Client: The target is a FeoA domain protein from Planctomycetaceae.

Target sequence: MICPAPTVPLDMLRSGEAGQVTEILGDVGSVNRIEEMGLRRGTIIRVLQSGSPLILAHGNHRLCFRPEPSTTVLVDLIPGEPAPMRDSSPSTFA

Starting binder: PEIEVEEIPSKDKSYRRYRIIIDLKKAGFTYNKPKIFTVEIDGERIELPLEVGYDENGNPIPIPINEEYPTTQHLEDGNTLIIEILKPKQ

Consultant: Every structure and binding outcome we discuss is computed, not measured.

Client: Binder Pro64, in a strand, only grazes target Cys64. Gain, loss or no change from p.Pro64Ala?

Consultant: A predicted gain, making this the incumbent. Alanine also just grazes Cys64, but binder Thr71 gains a hydrogen bond to that residue's backbone. Removing proline may let the strand settle better.

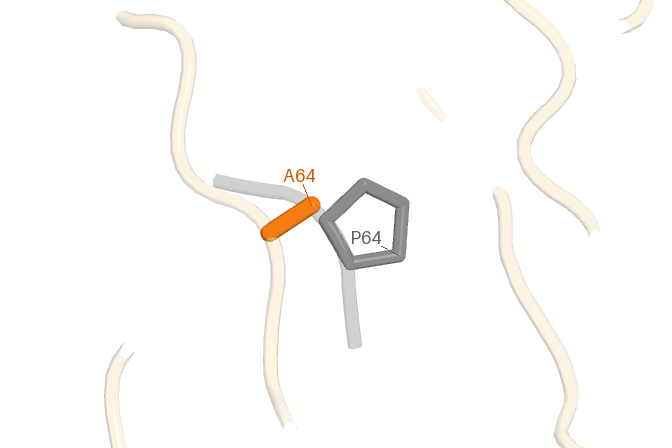
The site of p.Pro64Ala, with the old side chain gray and the new orange; target residues, blue in other close-ups, are too distant to draw. In every panel, a dashed line is a polar contact in that particular model; the text counts only contacts that most of the models share.

Client: Binder Ile65, in a loop, rests against target Ile55 and Cys64. Is binding impaired by p.Ile65Val?

Consultant: Yes, in the model. Valine keeps Cys64 but loses Ile55, probably because it is too short.

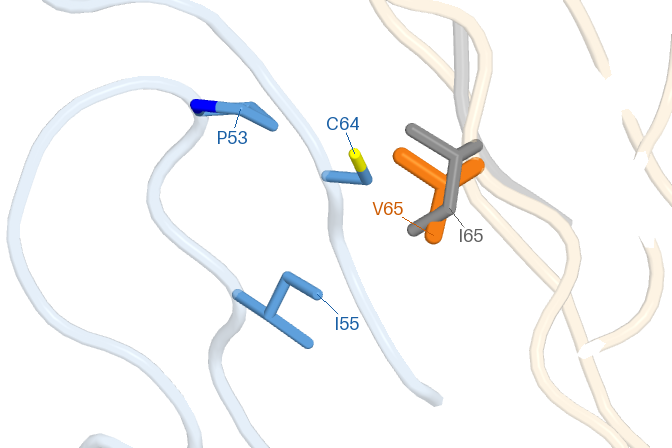
p.Ile65Val beside target Pro53, Ile55 and Cys64.

Client: Binder Tyr15 contacts target Asn32, Arg33 and Glu36, hydrogen-bonding to Glu36; loop residue Pro70 touches target Met37. Could p.Tyr15Phe+p.Pro70Leu weaken the interaction?

Consultant: Unlikely; it should stay similar, so the incumbent stands. Phenylalanine, lacking the hydroxyl, keeps only Arg33, while leucine reaches target Arg33, Ile34, Met37, Leu63 and Phe65. A loss and a gain may cancel.

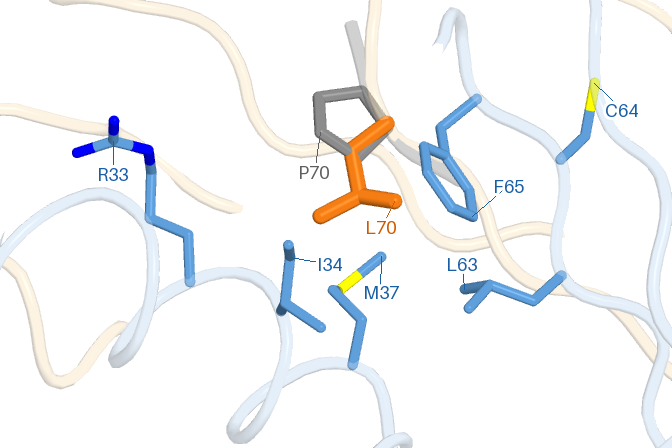
p.Pro70Leu with target Arg33, Ile34, Met37, Leu63, Cys64 and Phe65.

Client: Binder His74 lies against target His61 and hydrogen-bonds to it. Can p.His74Leu be regarded as beneficial?

Consultant: No, it is predicted to be severely detrimental. Leucine loses His61 and merely brushes target Asn60. This strand position seems to need a polar ring.

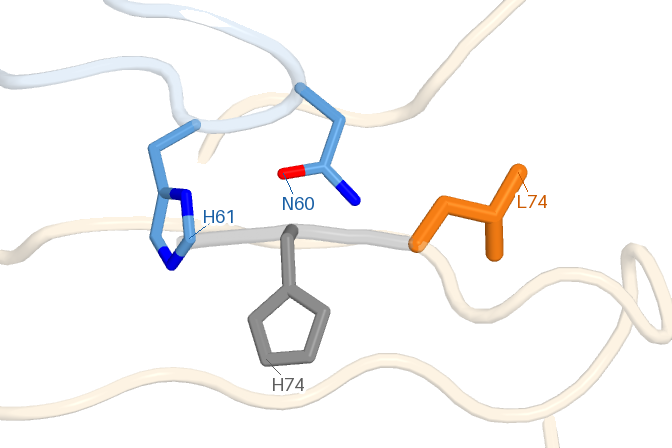
p.His74Leu near target Asn60 and His61.

Client: Binder Pro9, in a loop, skims target Glu36, and strand residue Thr72 meets target Met37 and Leu63. Keep or toss p.Pro9Lys+p.Thr72Gly?

Consultant: Toss; predicted binding worsens. Lysine hardly reaches Glu36, glycine gives up threonine's packing, and binder His74 loses its hydrogen bond. Glycine may loosen the strand, though neither mutation is isolated.

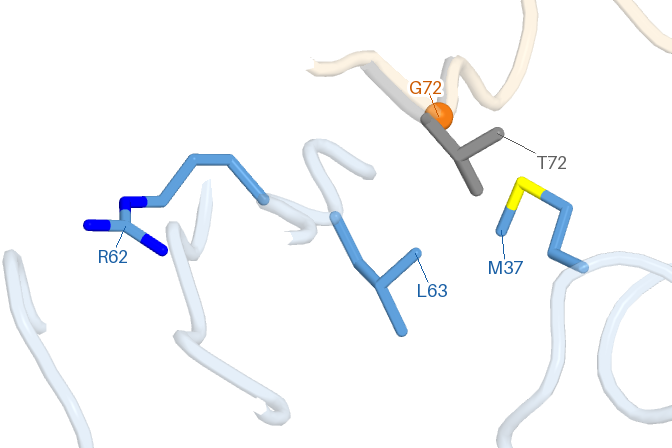
p.Thr72Gly with target Met37, Arg62 and Leu63.

Client: Binder Tyr15 lies along target Asn32, Arg33 and Glu36, while Pro88 has no lasting contact. Is the design a worse binder than the incumbent after p.Tyr15Arg+p.Pro88Ala?

Consultant: Yes, it is expected to bind worse. Arginine loses the Glu36 hydrogen bond and puts positive charge beside target Arg33, suggesting repulsion. Ala88 makes no steady contact but could contribute indirectly.

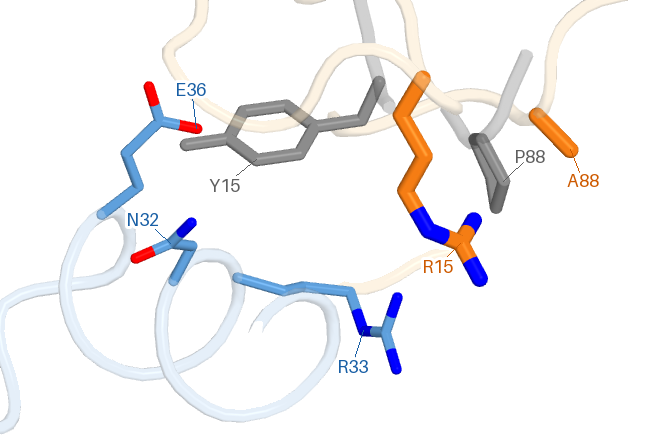
p.Tyr15Arg+p.Pro88Ala, with target Asn32, Arg33 and Glu36.

Client: Binder Arg17, in a strand, forms a salt bridge with target Glu36. Gain, loss or no change from p.Arg17Gly?

Consultant: A computed loss. The bridge disappears, and binder Tyr15 also lets go of Glu36. That acid apparently favors a positive partner here.

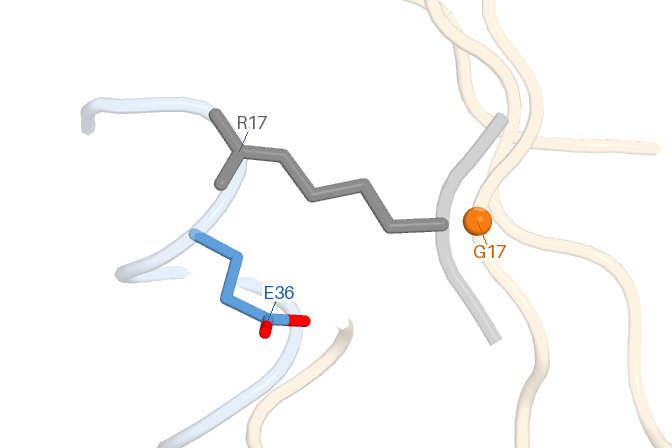
p.Arg17Gly beside target Glu36.

Client: Binder Asn57 sits in a loop without steady target contact. Is binding impaired by p.Asn57Gln?

Consultant: No, it is predicted to be preserved, and the incumbent stays. Glutamine is similarly polar and equally uninvolved.

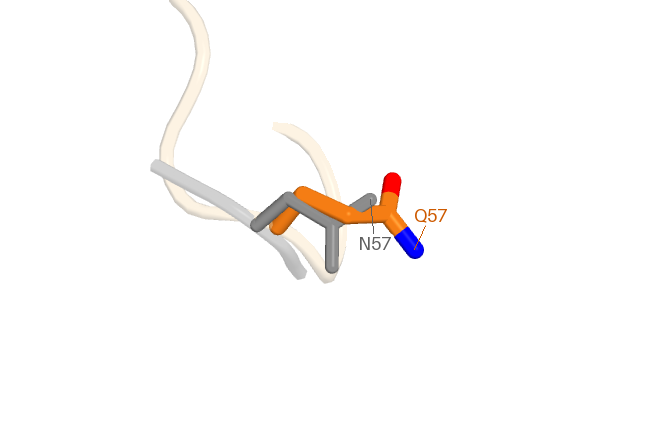
The site of p.Asn57Gln, with no target residue near enough to draw.

Client: Binder Ile65 touches target Ile55 and Cys64, and Pro70 touches target Met37. Could p.Ile65Trp+p.Pro70Ile weaken the interaction?

Consultant: Yes, it likely does. Tryptophan trades Ile55 for target Pro53, and isoleucine reaches target Arg33, Ile34, Met37 and Phe65. The binder shifts, and its Tyr15 loses Glu36. Tryptophan may be too bulky, but the two effects cannot be separated.

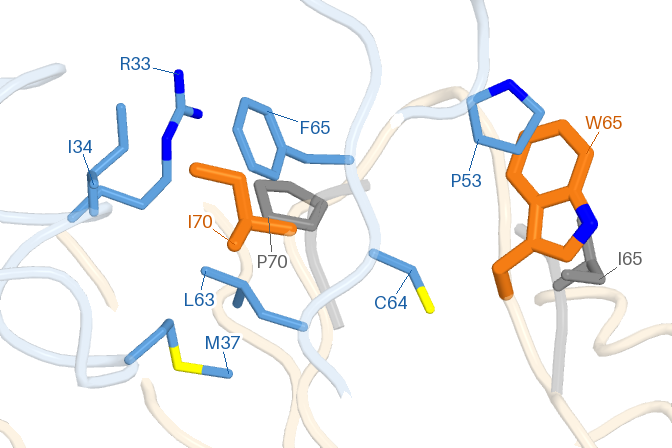
p.Ile65Trp+p.Pro70Ile with target Arg33, Ile34, Met37, Pro53, Leu63, Cys64 and Phe65.

Client: Binder Arg17 pairs with target Glu36, and Pro70 rests on target Met37. Can p.Arg17Lys+p.Pro70Met be regarded as beneficial?

Consultant: Yes, the prediction is favorable, and this becomes the incumbent. Lysine keeps the salt bridge, while methionine spans target Ile34, Met37, Leu63 and Phe65. Binder Asp12 also gains a salt bridge to target Arg33. A flexible nonpolar chain plausibly suits that hydrophobic patch, though the credit belongs to the pair.

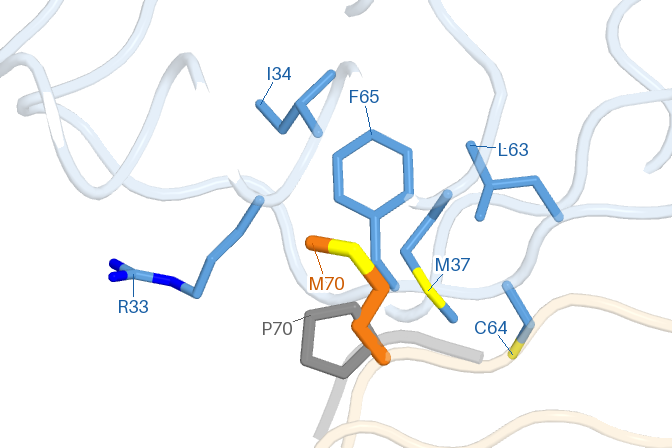
p.Pro70Met with target Arg33, Ile34, Met37, Leu63, Cys64 and Phe65.

Client: Binder Gln73 lies against target Arg62, and their backbones hydrogen-bond. Keep or toss p.Gln73Ala?

Consultant: Toss; modelled binding worsens. The backbone bond survives, but the side-chain packing goes, as does binder Thr72's hydrogen bond to Arg62. Strand pairing alone seems to offer less.

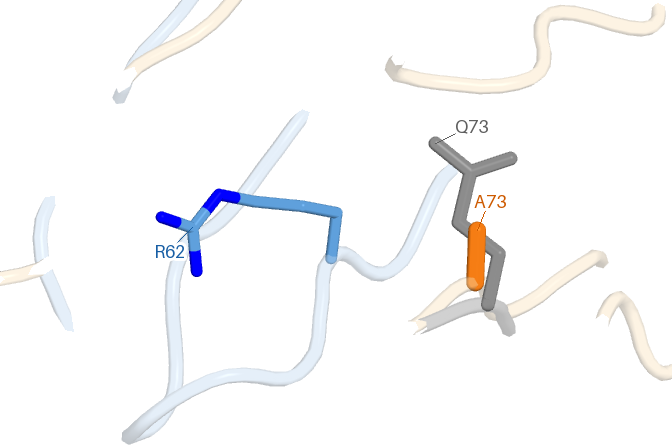
p.Gln73Ala beside target Arg62.

Client: Binder Val52, in a strand, has no persistent target contact. Is the design a worse binder than the incumbent after p.Val52Tyr?

Consultant: Yes, it is predicted to bind far worse. Tyrosine makes no steady contact either, and binder Met70 exchanges target Leu63 for Arg33. The contacts do not explain so large a loss; the ring might strain the binder's fold.

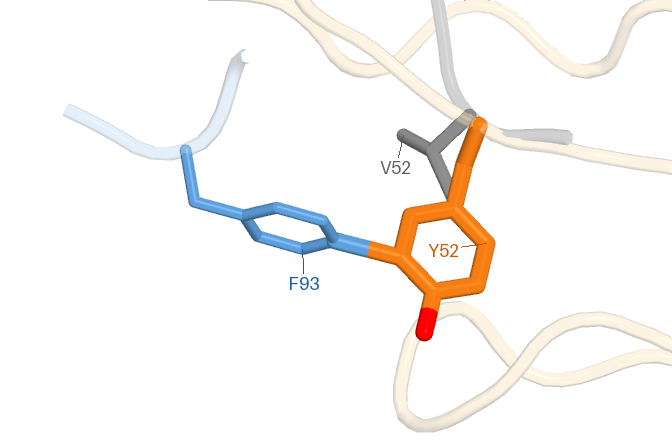
p.Val52Tyr with target Phe93, the old binder overlaid on the new pose.

Client: Binder His74 still touches and hydrogen-bonds to target His61. Gain, loss or no change from p.His74Gly?

Consultant: A predicted loss. Glycine scarcely reaches His61. Like leucine, it cannot supply the side-chain hydrogen bond, which probably matters in both cases.

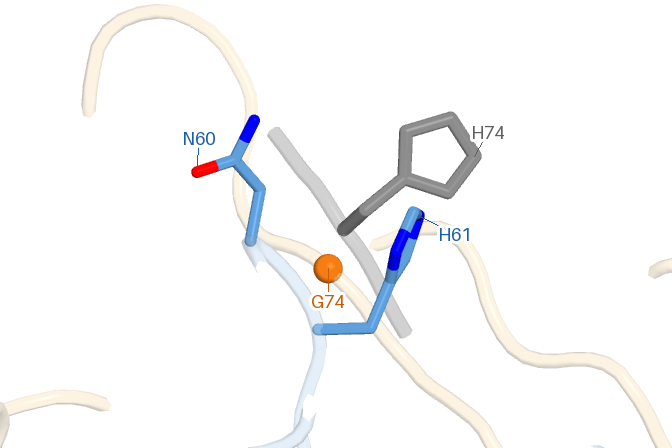
p.His74Gly near target Asn60 and His61.

Client: Binder Ser10, in a loop, hydrogen-bonds to target Glu36 in the incumbent. Is binding impaired by p.Ser10Asn?

Consultant: Yes, according to the model. Asparagine only brushes Glu36, and neighboring Lys11 loses its hold on it too. The small hydroxyl may fit where an amide cannot.

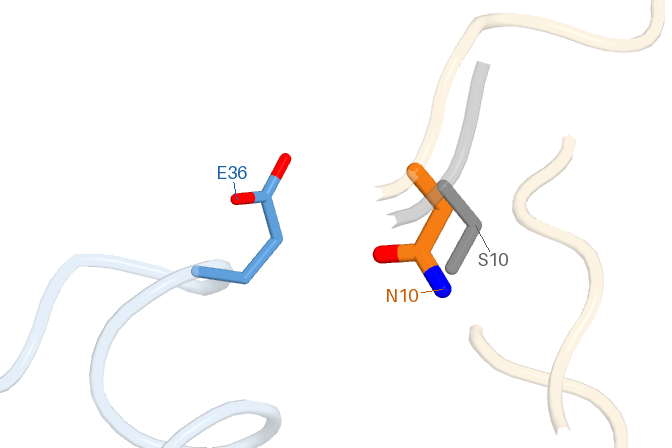
p.Ser10Asn beside target Glu36.

Client: Binder Lys11 leans on target Glu36 and hydrogen-bonds to it through the backbone. Could p.Lys11Glu weaken the interaction?

Consultant: Unlikely; it should stay similar, and the incumbent remains. Glutamate keeps both contacts despite bringing like charges together, suggesting that the backbone matters more than the charge here.

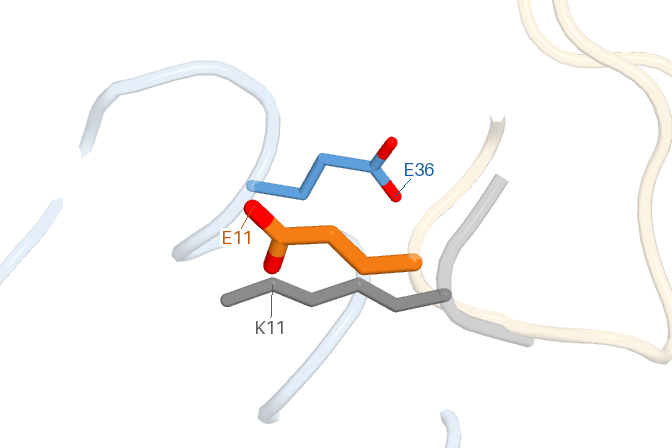
p.Lys11Glu beside target Glu36.

Client: Binder Ile85, in a strand, makes only glancing contact with target Met37. Can p.Ile85Tyr be regarded as beneficial?

Consultant: No, it is predicted to be detrimental. Tyrosine finds no steady partner, while binder Asp12 loses target Arg33 and binder Met70 loses target Leu63. The extra bulk may act indirectly.

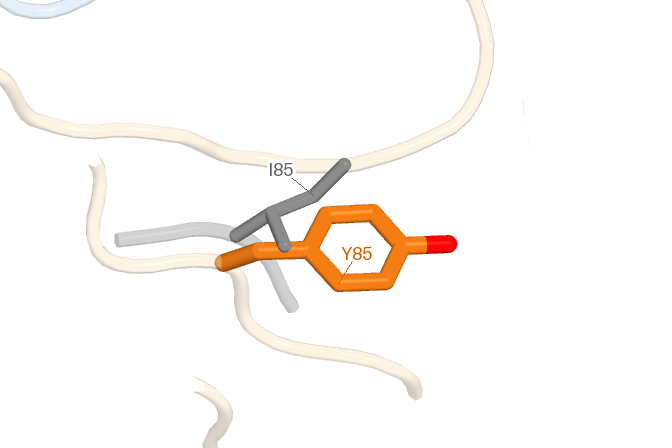
The site of p.Ile85Tyr, with no target residue near enough to draw.

Client: Binder Leu86, in the same strand, sits against target Arg33 and Met37. Keep or toss p.Leu86Gln?

Consultant: Toss; expected binding worsens. Glutamine hydrogen-bonds to the Arg33 backbone but loses Met37, and binder Met70 loses target Ile34 and Leu63. A polar group probably disturbs this hydrophobic cluster.

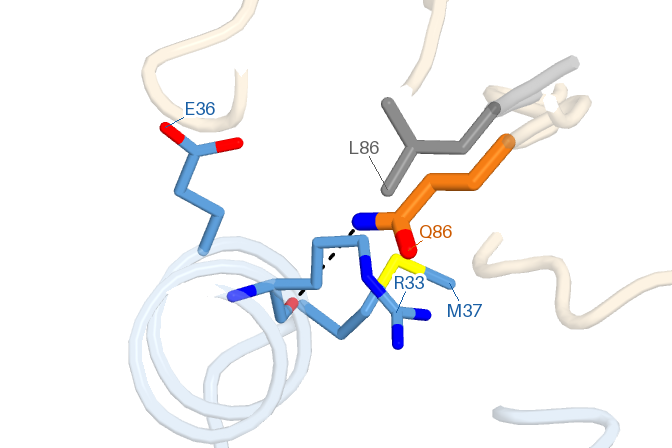
p.Leu86Gln with target Arg33, Glu36 and Met37.

Client: Which design is best overall?

Consultant: The one carrying p.Arg17Lys+p.Pro64Ala+p.Pro70Met. It is predicted to bind far better than the starting binder, with a confidently modelled interface.

Final sequence: PEIEVEEIPSKDKSYRKYRIIIDLKKAGFTYNKPKIFTVEIDGERIELPLEVGYDENGNPIPIAINEEYMTTQHLEDGNTLIIEILKPKQ

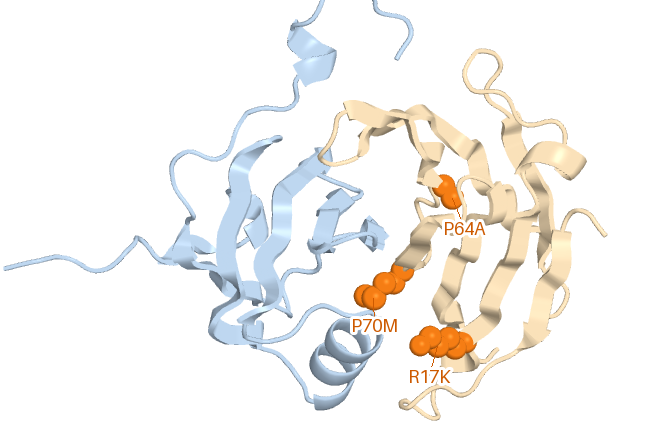
The final complex, with the target pale blue, the binder pale orange and the changed side chains as orange spheres.

Client: What does this target want from a binder?

Consultant: The predictions favor a binder strand, Thr71 to His74, paired with the target strand from His61 to Cys64. Its side chains count too: histidine at 74 for target His61, glutamine at 73 for target Arg62, and probably threonine at 72 for target Met37.

They also favor nonpolar cover for target Ile34, Met37, Leu63 and Phe65, supplied by binder Met70 with Leu86 alongside. Isoleucine at binder position 65 reaches target Ile55, and alanine is preferred to proline at 64.

Target Glu36 is best met by serine at binder position 10, the backbone at 11 and a positive side chain at 17, while binder Asp12 complements target Arg33. Positions 11 and 57 tolerate the substitutions tried.

The predictions argue against trimming contacting side chains to glycine or alanine, replacing His74 with leucine, making position 86 polar and, less certainly, putting positive charge at 15. They also disfavor tyrosine at binder positions 52 and 85, even though those sites have little or no target contact.